The surface this nanobody covers on its target, a DUF4397 domain-containing protein from Pedobacter, is made of β-strands and adjoining loops, with exposed hydrophobic side chains among polar and charged ones. The structures and binding effects below, however plausible, are computed rather than measured.

Target: MVTLKVTINGGIAPLPVKIYVDNLASTNDFRFTRDESFEEPLNLQPGKYSIMVGGKNPENGNTDVSLTGEFIDGPEPQSSFNRSTPVFSVLFFIEV

Starting nanobody: EVQLVESGGGLVQAGGSLRLSCVASGINISNHYTAWYRQPPGNERDWVATIYRERKIYADSVKGRFTVSRDNAKNTLYLQMNSLEPEDTATYYCWDRLERIWGQGTLVTVSS

Modelled complex:
Amino acid sequence: MVTLKVTINGGIAPLPVKIYVDNLASTNDFRFTRDESFEEPLNLQPGKYSIMVGGKNPENGNTDVSLTGEFIDGPEPQSSFNRSTPVFSVLFFIEV
Amino acid sequence: EVQLVESGGGLVQAGGSLRLSCVASGINISNHYTAWYRQPPGNERDWVATIYRERKIYADSVKGRFTVSRDNAKNTLYLQMNSLEPEDTATYYCWDRLERIWGQGTLVTVSS
């Protein structure tokens, strides 16, 4: 079980947060968006993945992004990020 | 000793192009998950692009303008940056996942 948590602080995000889950060994990738803070369980088959979270902060806001669960390897480079830039993209490598 | 060394940064006018290089020594990166990151002045280091085997993945802010590639014979990761904007001003770093190492960075300044 892998859980992605995104917390948007300081207001309402002007655009939906984008989540890209790329299976690195296949084309079985999936995409979704969220309009607000969320916690999302990801049911991933065994394999290597890149998980990208991209968004735009509310004015003077920031966003926390974390990935938790059972991993063979990762999350890398970090298991959590905080971003206060107006536009952000964070990426996790994992193996499950 | 394992090292990543970036080069190719400099001052460029908006709309211009630069090609960054990241030369790896002490390891062979041909099958590695490797990436470019950038740190704008006064900000956190942000992900830009990743290459793993044939897969190339880009941040939305650079998609269509930047291209990541790797020359396995030279053990070198590249970032081709086109249509540069002042917001692309940052120190650019390469990163190798397997070794968990960063380069020292190369500064790119885009003037208006």

Numbering runs sequentially along each chain, with no antibody scheme. Residues are the binder's unless marked as the target's.

## Mutant 1: T50R + I57R

Following T50R + I57R, predicted binding is greatly reduced from the start. In CDR2, T50 originally grazes target L91 and I57 rests against target D22. The double arginine mutant cannot be placed reliably, so contacts offer no explanation.

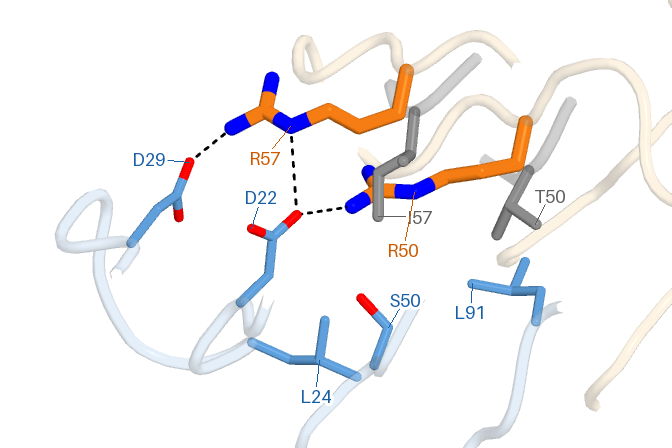
T50R + I57R near target D22, D29, S50 and L91, with old side chains gray, new ones orange and target residues blue. In every panel, a dashed line is a polar contact in that particular model; the discussion ignores those that don't recur across predictions.

## Mutant 2: Y33F + T50R

The Y33F + T50R variant is predicted to bind more strongly than the start and becomes the running best. In CDR1, F33 gives up tyrosine's hydrogen bond to target S50 but sits against target L24, S50, L91 and F93. R50 now supplies a hydrogen bond to that serine, forms a salt bridge with target D22 and leans on target L91. The swap looks complementary, though neither edit can be credited alone.

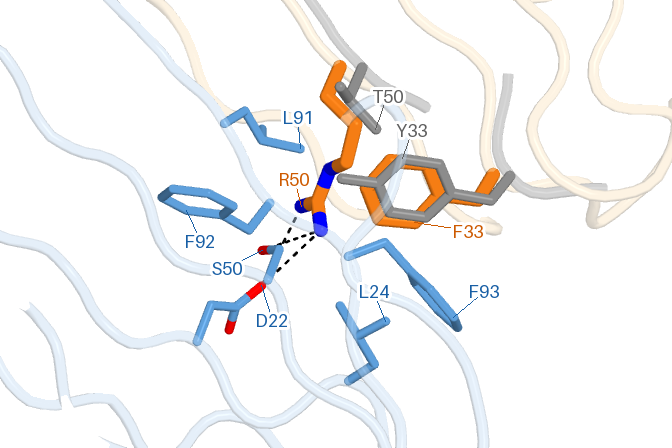
Y33F + T50R with target D22, L24, S50, L91 and F93.

## Mutant 3: F33L + R50T + I57V

In modelled binding, F33L + R50T + I57V leaves the binder far inferior to the running best. The edits remove the F33 ring and R50 charge, and shorten I57, which now lies against target Y20. No trustworthy complex emerges to show which loss matters.

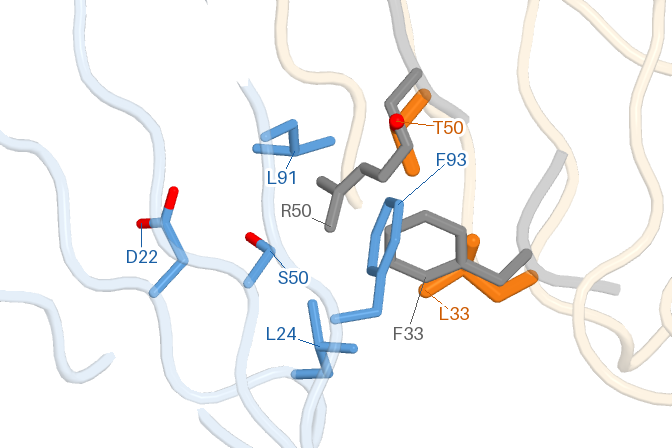
F33L + R50T with target D22, L24, L91 and F93.

## Mutant 4: R50W

With R50W, predicted binding drops sharply. Tryptophan still hydrogen-bonds to target S50 and touches target D22, but cannot form the salt bridge. F33, W47 and W95 also lose contact with target L91, V90 and P77, respectively, suggesting that the bulky ring disturbs the wider fit.

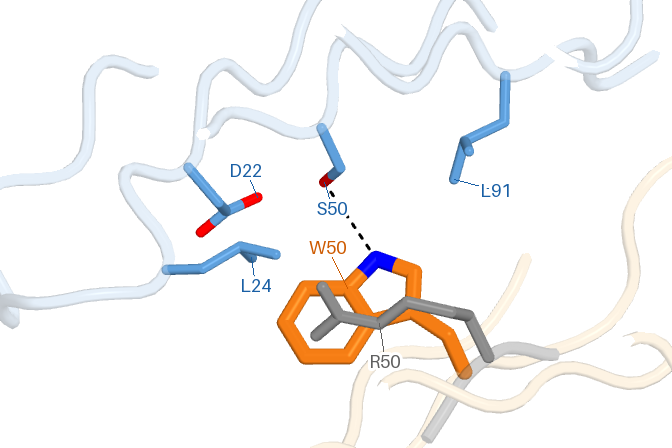
R50W beside target D22, S50 and L91.

## Mutant 5: I57R

The I57R variant is computed to bind more strongly than the running best and is carried forward. Where isoleucine meets target Y20, arginine bridges to target D22 and D29 and lies along target M52. A long, positive side chain seems well suited to this acidic pair. Only F33 in place of Y33 separates this design from mutant 1, so the two arginines apparently depend on their context.

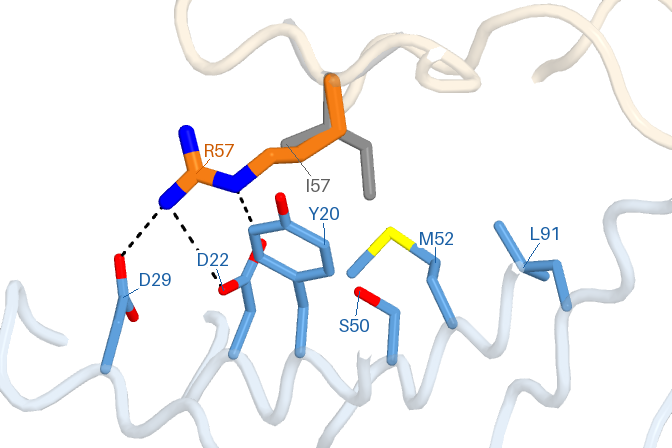
I57R among target Y20, D22, D29 and M52.

## Mutant 6: F33V + R97K

For predicted binding, F33V + R97K falls far below the running best. Of the ring's four partners, valine retains only target F93. In CDR3, lysine keeps arginine's salt bridge to target D73 but loses the one to target E76. Shorter reach at either position could be responsible.

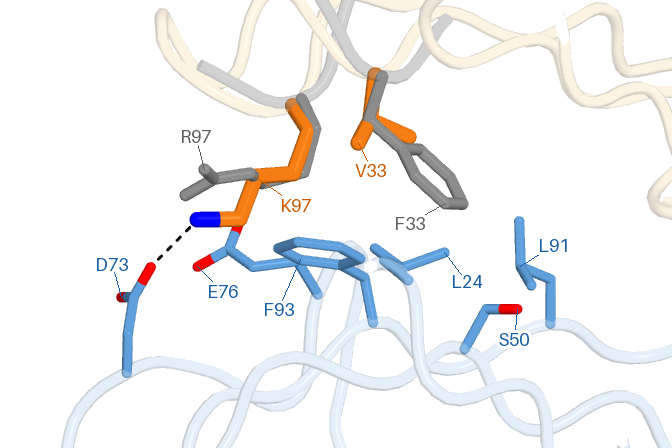
F33V + R97K with target L24, D73, E76, L91 and F93.

## Mutant 7: R97S + R100P

After R97S + R100P, expected binding is much weaker. Each arginine pairs with target D73 and E76 in the running best. S97 still touches target F93 and P100 target E76, but those salt bridges vanish, which probably explains the drop. Proline may also constrain the loop.

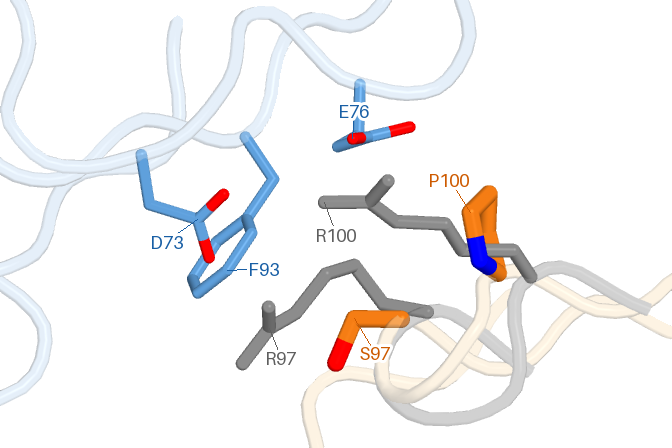
R97S + R100P facing target D73, E76 and F93.

## Mutant 8: R50T

The R50T variant is predicted to bind about as strongly as the running best, which keeps R50. Threonine loses the links to target D22 and S50 and only brushes target L91. R57 now also pairs with target D22, which may make R50 dispensable.

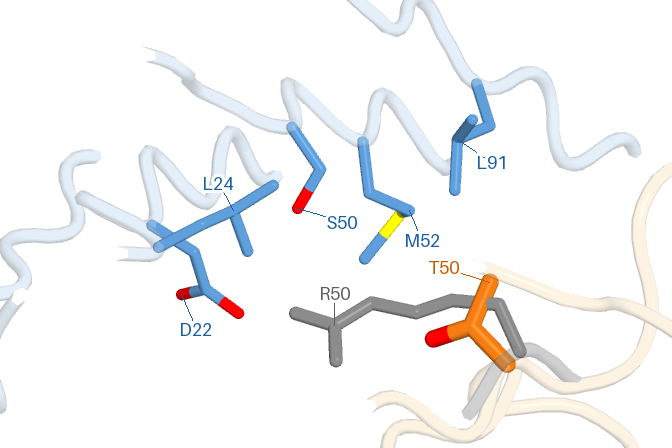
R50T near target D22, S50 and L91.

## Mutant 9: R97E

In computed binding, R97E makes the design far poorer than the running best. Contact with target F93 survives, but both salt bridges go and a negative charge sits near target D73. This single edit points to charge complementarity as important for CDR3.

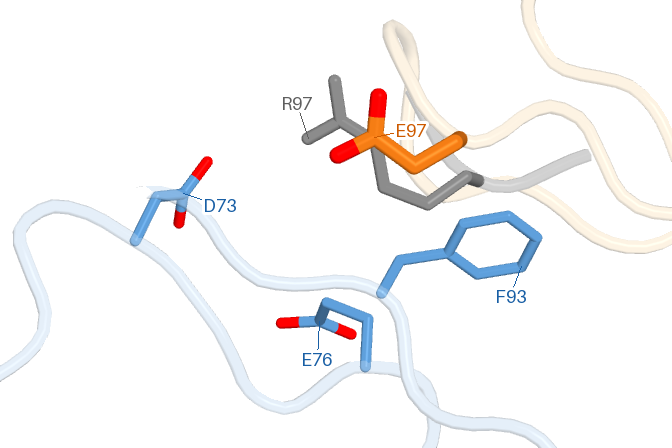
R97E opposite target D73, E76 and F93.

## Mutant 10: R55Y + A59H

Following R55Y + A59H, modelled binding falls steeply. R55 hydrogen-bonds to the backbone of target N23 and S26 and pairs with target D29, while A59 just reaches target S89. Lost charge or added bulk could be the cause, but there is no dependable structure to check.

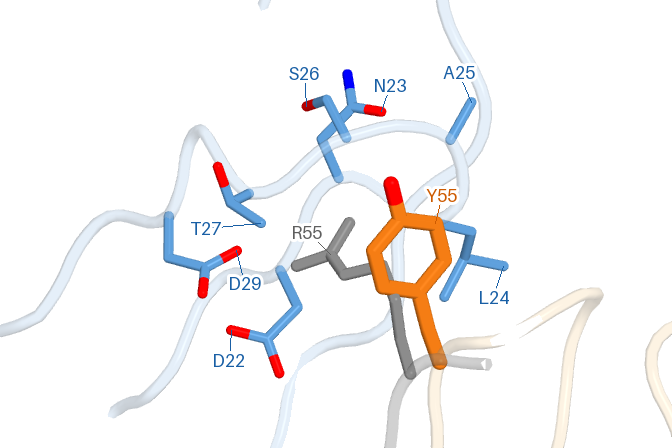
R55Y beside target N23, S26 and D29.

## Mutant 11: W95L

The W95L variant is expected to bind far less strongly than the running best. The CDR3 tryptophan lies against target E76 and P77, whereas leucine makes no lasting contact. Framework W102 also loses target P77, so the large ring may support neighboring packing too.

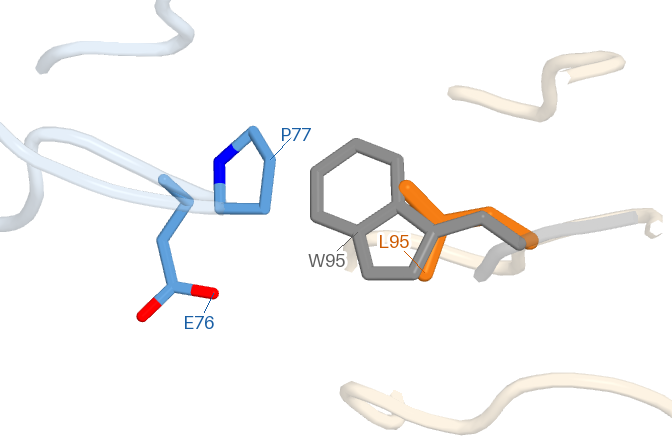
W95L with target E76 and P77.

## Mutant 12: Y52F

In predicted binding, Y52F is on par with the running best, and Y52 stays. Both rings rest on target L24, so the hydroxyl appears to add little.

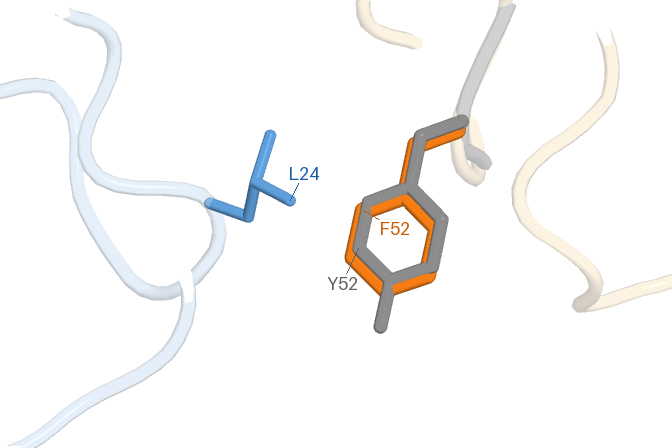
Y52F next to target L24.

## Mutant 13: F33G + R50K + R57S

With F33G + R50K + R57S, computed binding is greatly reduced. Glycine loses all of F33's packing, and S57 keeps target M52 but neither salt bridge. K50 still pairs with target D22 and spreads over target S50, M52, L91 and F93, apparently without making up the difference.

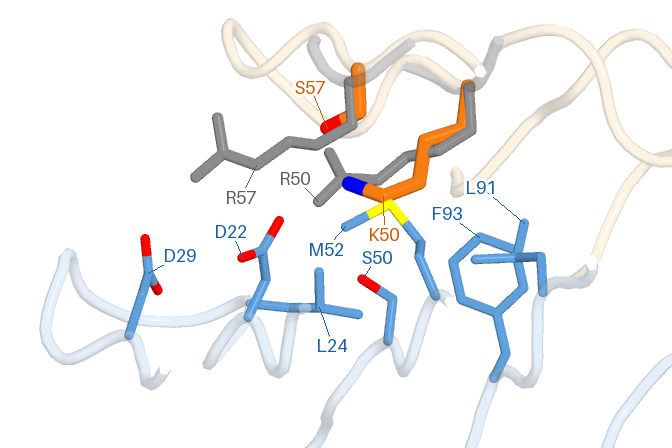
R50K + R57S among target D22, D29, M52, L91 and F93.

## Mutant 14: Y52R

The Y52R variant is modelled as binding much more weakly than the running best. Arginine still touches target L24 and adds a hydrogen bond to its backbone, but comes close to target K48. Repulsion, loss of the ring, or both may outweigh that bond.

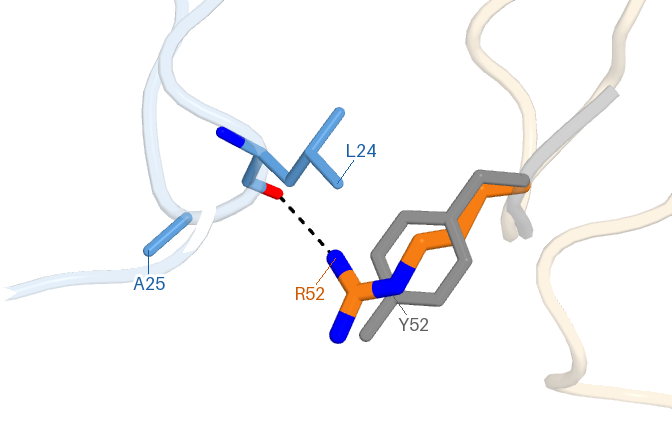
Y52R by target L24 and A25.

## Mutant 15: R53G + R55K + L98A

In expected binding, R53G + R55K + L98A is superior to the running best, and all three edits are kept. K55 preserves arginine's bonds to target N23, S26 and D29 and adds contact with target L24, while R57 gains target Y20. Positions 53 and 98 have no persistent target contact before or after, so any effect there is presumably indirect. The gain cannot be assigned to one edit.

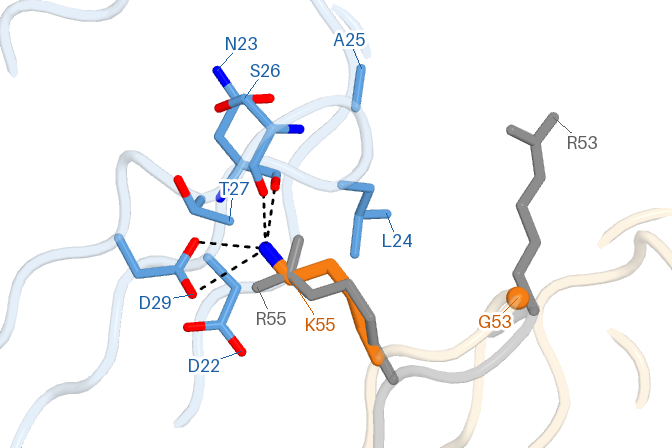
R53G + R55K with target N23, L24, S26 and D29.

## Mutant 16: F33P + Y52A + R57N

After F33P + Y52A + R57N, predicted binding is far lower. P33 holds only target F93, A52 offers target L24 a much smaller surface, and N57 loses the salt bridges to target D22 and D29. Reduced packing and lost charge pairing could both contribute.

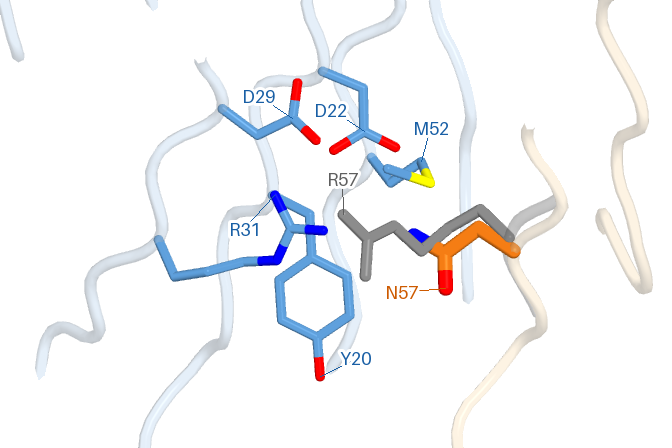
R57N among target Y20, D22, D29 and R31.

## Mutant 17: R50L + R97Y

The R50L + R97Y variant is predicted to bind far less strongly than the running best. L50 loses target D22 and only skims target S50, M52 and L91. Y97 keeps its packing but trades the salt bridge to target D73 for a hydrogen bond. The tolerance of R50T makes position 97 the likelier cause, though neither edit is tested alone.

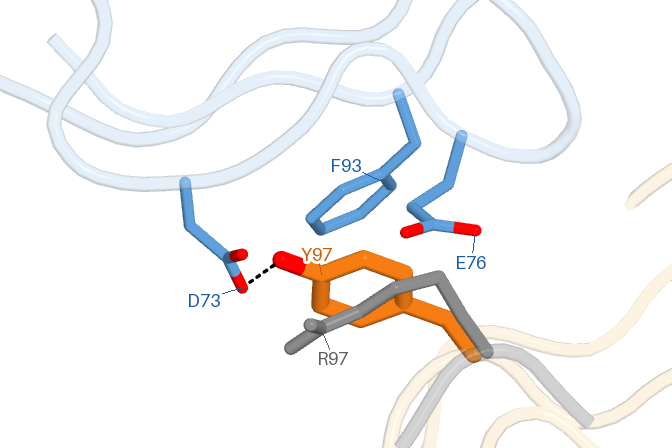
R97Y with target D73, E76 and F93.

## What the target wants

The overall best is mutant 15, predicted to bind far better than the start, with a confidently modelled interface. It carries Y33F + T50R + R53G + R55K + I57R + L98A.

Final nanobody: EVQLVESGGGLVQAGGSLRLSCVASGINISNHFTAWYRQPPGNERDWVARIYGEKKRYADSVKGRFTVSRDNAKNTLYLQMNSLEPEDTATYYCWDRAERIWGQGTLVTVSS

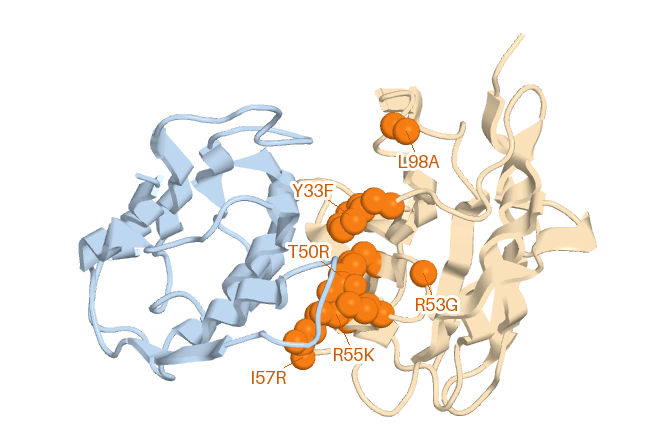
The whole final complex, with the target pale blue, the binder pale orange and side chains that differ from the start as orange spheres.

The predictions favor aromatic packing combined with positive charge at two acidic patches. F33 covers target L24, L91 and F93, W95 lies on target E76 and P77, and either tyrosine or phenylalanine at 52 suits target L24. Framework W47, never edited, adds packing on target M52 and L91.

For target D22 and D29, the models favor arginine at 57 alongside F33, and lysine or arginine at 55. With R57 present, position 50 accepts arginine or threonine. For target D73 and E76, they favor arginine at 97 and probably at 100, which is never changed alone.

The predictions argue against shrinking W95, or placing tryptophan at 50, arginine at 52 or an acid at 97. Every design lacking a ring at 33 also fares badly, although that evidence comes only from combined edits.